The target is a SET domain-containing protein-lysine N-methyltransferase from Bacteroidota, possibly just one domain of it. Its site combines short helices with loops rich in histidines and aromatic residues. Every structure and every effect on binding described here comes from computation, not experiment.

Target sequence: MLHVPGLYIAPVREKGRGVFCGHDLQPGDTIELCPLLFIPGHQLPTIHQTVFHDYYFLWPGPQGAACIALGYGSLYNHDRDPNAEVIMDTEAGMLEIRCLQTISAGNEILIDYTGGGAPEAPIWFQEV

The binder is a nanobody, numbered sequentially along its chain, and starts as: QVQLVESGGGLVQAGGSLRLSCAASRRNAVIYDAAWFRQAPGKEREFVAKILIVRSITTYGDSVKGRFTISRDKGKNTVYLQMDSLKPEDTAVYYCAAYMLVEEDGEYYWKDYWGQGTQVTVSS

Co-folded model of the target and the binder:
């Protein structure tokens, strides 16, 4: 498992917690490579009865229907104008959080959960 | 075969309210991210509202913002569109769309599905 030094969790005002970095991040930096816990599709109705319903990613690969990303992976918060992106390596069964825009130290790292984070989510859903 | 089924459409006077529902036709289909679209005769399909499964994040089209509310039940099996302060311009066929997990031959797939539509008519 690989992540940049200085990742940390801190309170986000009135919204719980978020993921931050103590150092500046530049576009193209790999913020984190997350190992995954895969969830078989038949278990998803059960997951929806637990706290994990807010933390999984949809998964387009054969390893499972969804996954929980380890490390900080499932803890990043959402924004419509994200500064980081999710990249799913369906062959390796890994998830990368990659920097899209310069993120100054102490600013929250944010991703877009449209389509459950899956790169193969329907285009109509992503464009809205 | 899995289908999305809309219900709750009908005729209503301007200023009135309707609530549309959208449910999967089979229990083993899980509704995730979902949206409502509408189409009046001779017009292009218009985005109305969407709701993401993650933290129930919602987005609305400009023409309905403040008047319509998208939601889902706690079981996440049904998506609703509450339409208040209806105007004649809201007259259209309303379609539900969803990204769903479906099971075929022991394998699970993510697919997008569209309902058949429900007519909403707002009289002046």
């Amino acid at each position: 498992m690989l992540h940049v030094p200085g990742l940390y969790i801190a309170p986000v005002r009135e919204k719980g917690r978020g993921v931050f970095c103590g150092h500046d991040l530049q576009p193209g930096d790999t913020i984190e490579l997350c190992p995954l816990l895969f969830i078989p599709g038949h278990q998803l109705p059960t997951i929806h009865q637990t706290v994990f319903h807010d933390y999984y990613f949809l998964w387009p690969g054969p390893q499972g229907a969804a996954c929980i990303a380890l490390g900080y992976g499932s803890l990043y918060n959402h924004d419509r104008d994200p500064n980081a992106e999710v990249i799913m390596d369906t062959e390796a069964g890994m998830l990368e959080i990659r920097c899209l825009q310069t993120i100054s130290a102490g600013n929250e790292i944010l991703i877009d959960y449209t389509g459950g984070g899956a790169p193969e989510a329907p285009i109509w859903f992503q464009e809205v | 075969q899995v289908q999305l089924v809309e219900s709750g459409g009908g005729l209503v006077q301007a200023g009135g309210s309707l609530r549309l529902s959208c449910a999967a036709s089979r229990r083993n289909a899980v509704i995730y991210d979902a949206a409502w679209f509408r189409q009046a005769p001779g017009k292009e399909r218009e985005f109305v509202a969407k709701i993401l499964i993650v933290r129930s994040i919602t987005t609305y089209g400009d023409s309905v913002k403040g008047r319509f509310t998208i939601s889902r039940d706690k079981g996440k099996n049904t998506v609703y569109l509450q339409m208040d302060s209806l105007k004649p311009e809201d007259t259209a066929v309303y379609y539900c769309a969803a990204y769903m997990l479906v099971e075929e031959d022991g394998e699970y797939y993510w697919k997008d599905y569209w309902g058949q539509g429900t007519q909403v008519t707002v009289s002046s």

Each variant is compared with the parent, the best design so far.

Would ordering I53R+R55T give me a better binder? No, a worse one is predicted. In the parent's CDR2, Ile53 rests against target His48, while Arg55 hydrogen-bonds to target Asp54 and Asn77. The variant has no reliable pose, so the two changes cannot be judged separately.

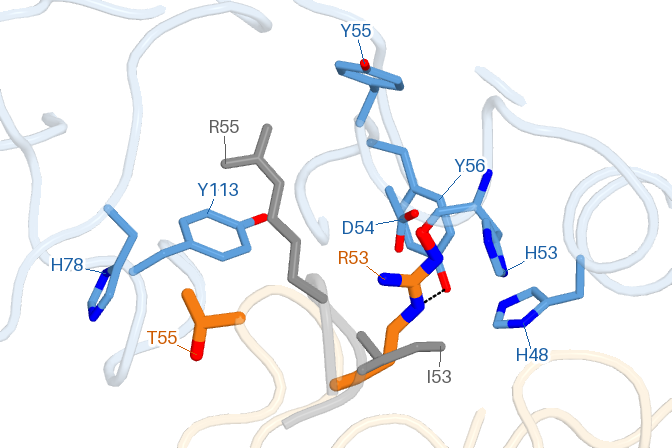
I53R+R55T near target His48, Asp54 and His78, with old side chains gray, new ones orange and target residues blue. The close-ups each come from a single predicted structure, whose polar contacts are dashed; the text counts only contacts that most of the models share.

Is D112L a good or bad idea for binding? Neither, really: predicted binding holds steady. CDR3's Asp112 lies against target Pro122 and Trp124, and leucine keeps only the proline contact. The charge seems dispensable, but a hydrophobic replacement brings no advantage, and the parent stays.

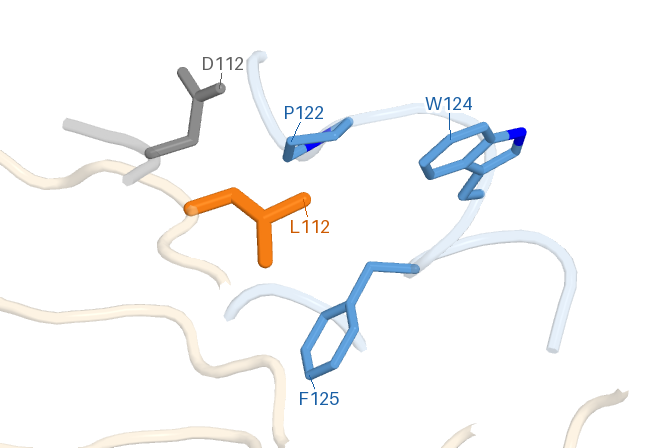
D112L beside target Pro122, Trp124 and Phe125.

Does Y32F+V54G impair binding? Yes, predicted binding is severely impaired. CDR1's Tyr32 sits against target Tyr56 and Leu58, and CDR2's Val54 against target Tyr113. The changes remove a hydroxyl and a whole side chain, and no dependable pose remains to show which matters.

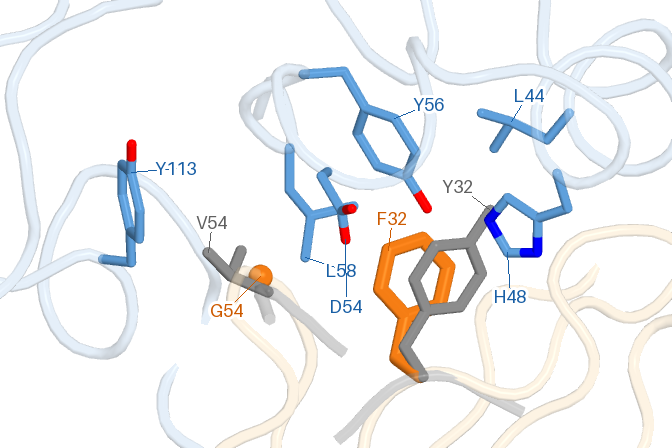
Y32F+V54G among target Tyr56, Leu58 and Tyr113.

Does L101F make the association less stable? Yes, much less stable in the model. CDR3's Leu101 nestles against target Gly41, Leu44 and Ala65. Phenylalanine is also hydrophobic, but its rigid ring may be too bulky here, though without a credible pose that is only an inference.

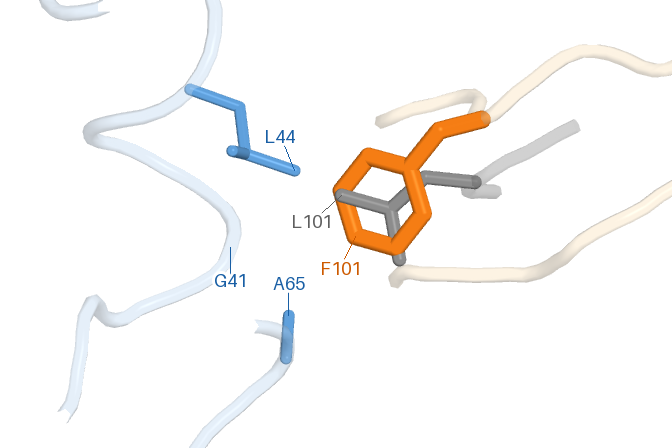
L101F with target Gly41, Leu44 and Ala65.

Does A35V+L101M lose or gain affinity? It is predicted to lose a great deal. The changes enlarge CDR1's Ala35, which touches target Trp124, and replace branched Leu101 with a longer, flexible chain. The variant cannot be placed with confidence. A preference for leucine's shape would fit both replacements at 101, but Val35 could be responsible here.

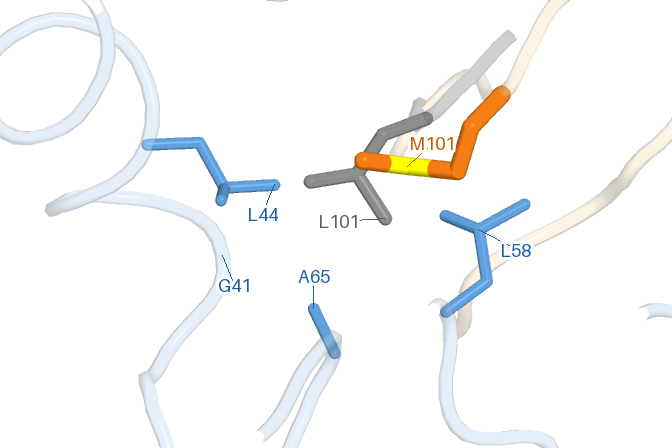
The L101M change with target Gly41, Leu44, Leu58 and Ala65.

In the model, does Y32F alone tighten or loosen the complex? It loosens it greatly, leaving no trustworthy pose. Losing the hydroxyl is therefore damaging even without V54G. The parent's contacts with target Tyr56 and Leu58 do not explain why, since phenylalanine could in principle pack similarly.

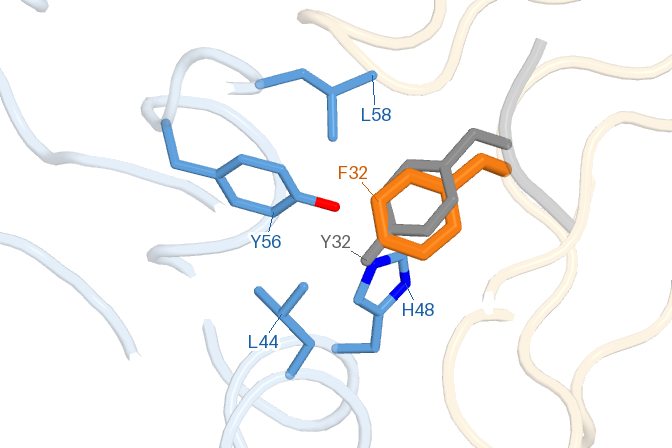
Y32F near target Tyr56 and Leu58.

Would A29V+I53T be a better binder to order? Yes, a far better one by prediction, and it becomes the parent. In CDR1, Ala29 has no consistent contact, and valine only grazes target Pro45. Thr53 keeps isoleucine's contact with target His48 and adds target His53, while binder Val30, Leu52 and Val54 gain packing. A smaller, polar residue may suit these histidines, but neither change is tested alone.

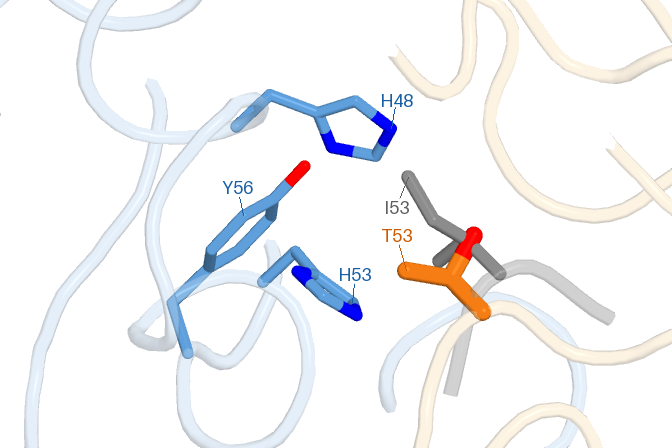
The I53T change with target His48, His53 and Tyr56.

What about K50I+L52P, good idea or bad? Bad: predicted binding drops sharply, and no convincing pose emerges. In CDR2, Lys50 meets target Phe125 and hydrogen-bonds to the target's Val128 backbone, while Leu52 contacts target His78 and Thr114. Isoleucine cannot form a side-chain hydrogen bond and proline may distort the loop, so either could contribute.

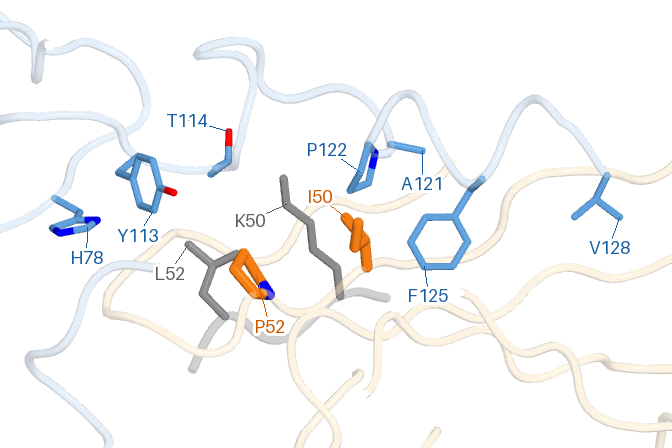
K50I+L52P near target His78, Thr114, Phe125 and Val128.

Does I31M impair binding? No, predicted binding is left intact. Isoleucine and methionine alike only brush target His48, so this CDR1 side chain probably contributes little. The parent keeps Ile31.

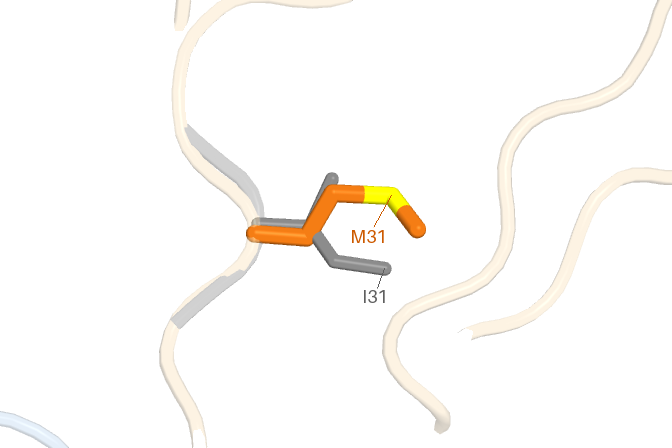
I31M, with no target residue close enough to be drawn.

Does D33P destabilize the association? Yes, the computed association is far less stable. CDR1's Asp33 hydrogen-bonds to the target's Gly115 backbone and touches target Phe125. Proline gives up that bond and lies against target Trp124 and Phe125, while binder Thr53 loses target His53. Proline's constrained backbone may unsettle the neighboring loops.

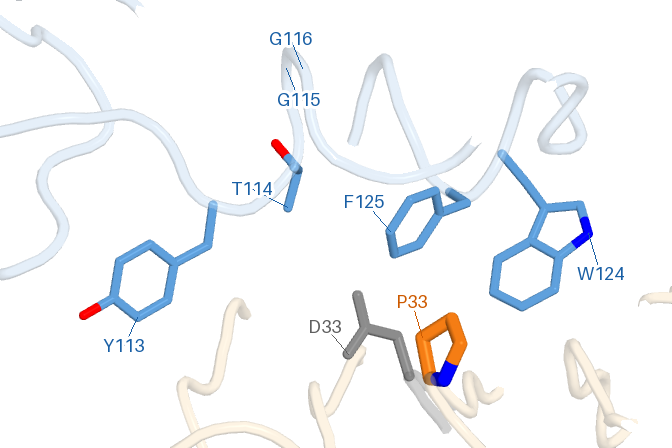
D33P with target Gly115, Trp124 and Phe125.

Could you tell me whether I57Y loses or gains affinity? Neither, according to the model. Both side chains at this CDR2 position rest on target His78. The larger ring finds no additional partner, and the parent keeps Ile57.

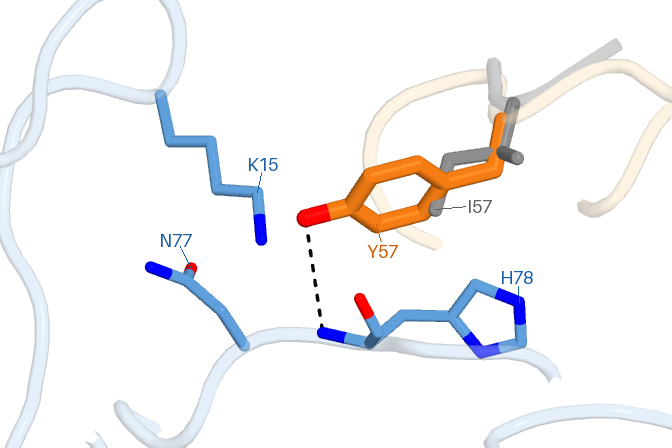
I57Y near target Lys15, Asn77 and His78.

Does T53H tighten or loosen the modelled complex? It loosens it greatly. Histidine retains threonine's contacts with target His48 and His53, reaches target Tyr56 and hydrogen-bonds to the target's His53 backbone, although binder Val54 loses target Asp54. The added contacts do not account for the result, but the ring may crowd a space better suited to a small residue.

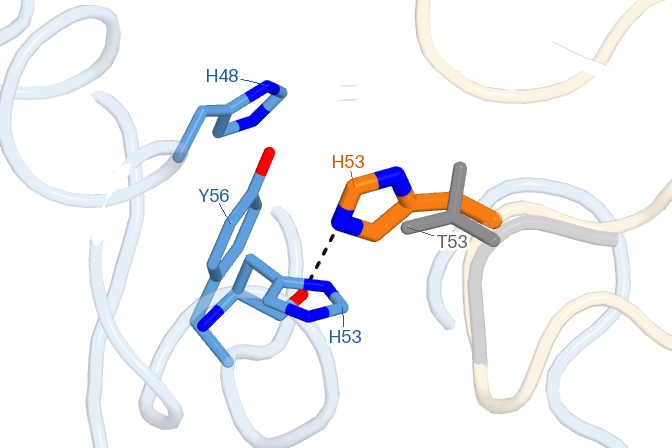
T53H among target His48, His53 and Tyr56.

Would ordering Y32E+T53A get me a better binder? No, it is expected to be worse. Glu32 still touches target Leu58, but trades tyrosine's packing on target Tyr56 for a hydrogen bond and loses target Gly116. Ala53 only skims the histidines that threonine leans on. Reduced packing at either position could explain the decline.

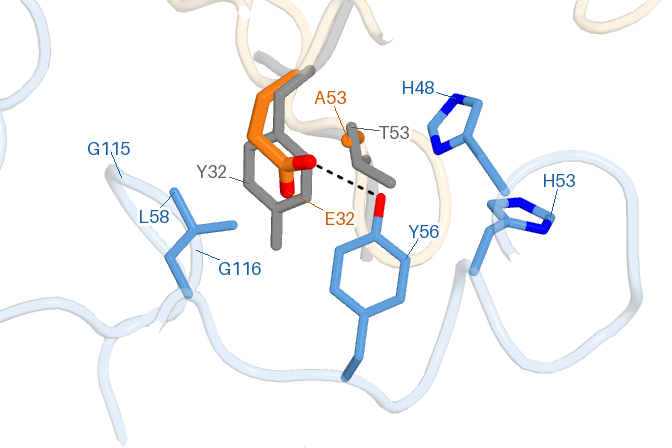
Y32E+T53A with target His48, His53, Tyr56 and Leu58.

Is D33E a good or bad idea? Good: predicted affinity rises, and this variant becomes the parent. Glutamate gives up aspartate's contacts with target Gly115 and Phe125 and only grazes target Trp124. Meanwhile, binder Leu52 shifts to target Tyr113, Val54 reaches target Tyr56, and Arg55 hydrogen-bonds to the target's Asp54 backbone. The benefit may lie in how CDR2 settles. It also suggests that losing the Gly115 bond is not what hurts the proline variant.

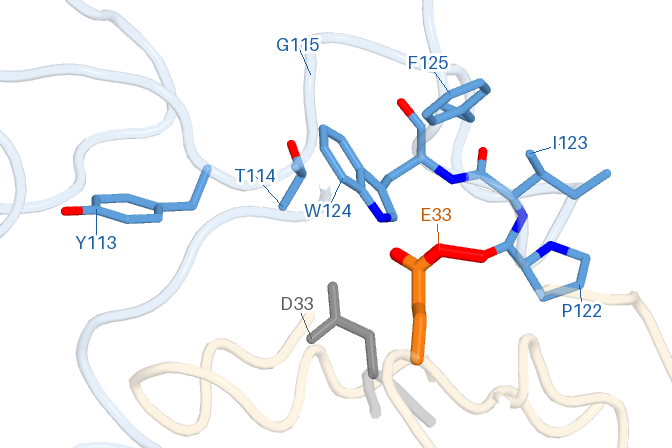
D33E with target Gly115, Trp124 and Phe125.

Does K50M impair binding? Yes, in the prediction it does. Lys50 has no persistent contact in this parent, and methionine makes only a glancing one with target Thr114. Elsewhere, binder Val54 loses target Tyr56, and framework Arg72 loses its salt bridge to target Asp54. Lysine's charged tip may help position the binder indirectly.

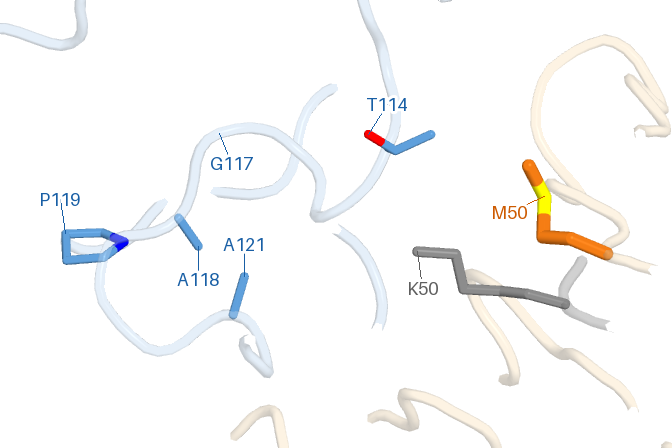
K50M near target Thr114, Pro119 and Ala121.

Does E33T make the association less stable? No, modelled stability is about the same, so Glu33 stays. Threonine packs against target Trp124 and Phe125, and binder Ala35 and Phe37 also gain Trp124. That may offset losing the Val54 contact with target Tyr56 and the Arg72 salt bridge. A negative charge at 33 appears unnecessary.

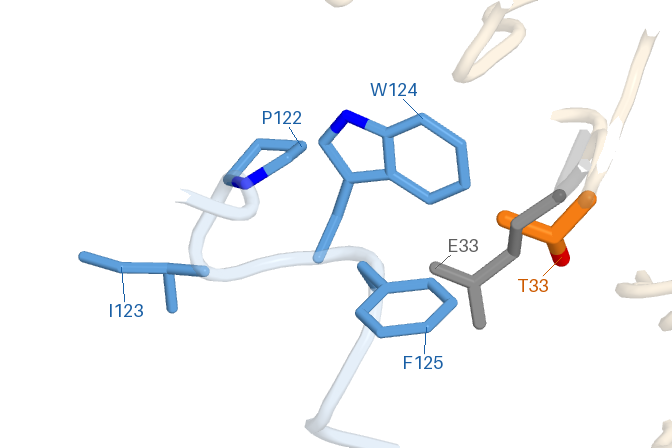
E33T beside target Pro122, Trp124 and Phe125.

Does V30A lose or gain affinity? It gains predicted affinity and is kept. Alanine at this CDR1 position preserves valine's contacts with target Leu44, Pro45 and His48. Binder Thr53 now hydrogen-bonds to target His53, and Val54 and Arg55 pack against target Tyr113, although Trp110 loses its bond to the target's Ala65 backbone. The smaller side chain may let the loops sit more snugly.

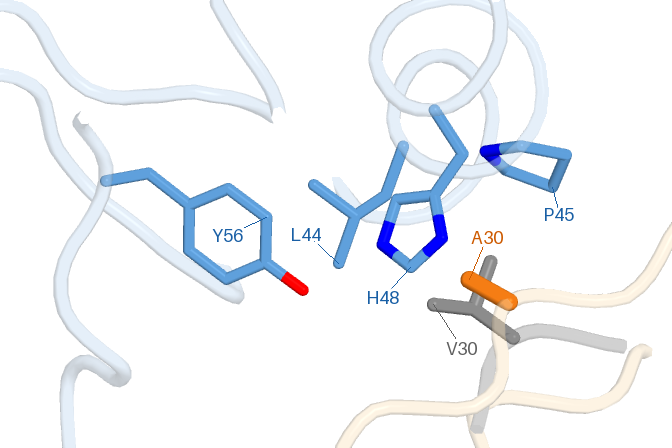
V30A with target Leu44, Pro45 and His48.

The best design overall carries A29V+V30A+D33E+I53T. It has a confidently modelled interface and is predicted to bind far better than the start.

Final sequence: QVQLVESGGGLVQAGGSLRLSCAASRRNVAIYEAAWFRQAPGKEREFVAKILTVRSITTYGDSVKGRFTISRDKGKNTVYLQMDSLKPEDTAVYYCAAYMLVEEDGEYYWKDYWGQGTQVTVSS

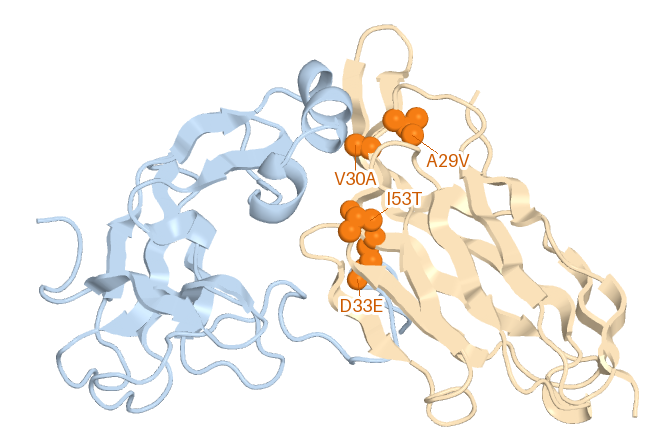
The whole final complex, with the target pale blue, the binder pale orange and side chains that differ from the start as orange spheres.

Against the target's helical patch around Leu44, Pro45, His48 and His53, the predictions favor compact side chains: alanine at binder position 30, threonine at 53 (introduced together with Val29) and leucine at 101. They favor keeping binder Tyr32, hydroxyl included, against target Tyr56 and Leu58.

In the final model, binder Leu52, Val54 and Ile57 pack around target Tyr113, while Arg55 and Arg72 supply polar contacts around target Asp54. Binder Lys50 hydrogen-bonds to the target backbone at Pro119 and Ala121, and Glu33, Tyr99 and Asp112 meet target Trp124. Glutamate and threonine do about equally well at 33, and positions 31, 57 and 112 tolerate the replacements tried.

The predictions argue against phenylalanine at 32 or 101, histidine at 53, proline at 33 and a hydrophobic replacement for Lys50. On this target they appear to reward a good fit of the loops more than added bulk or extra contacts.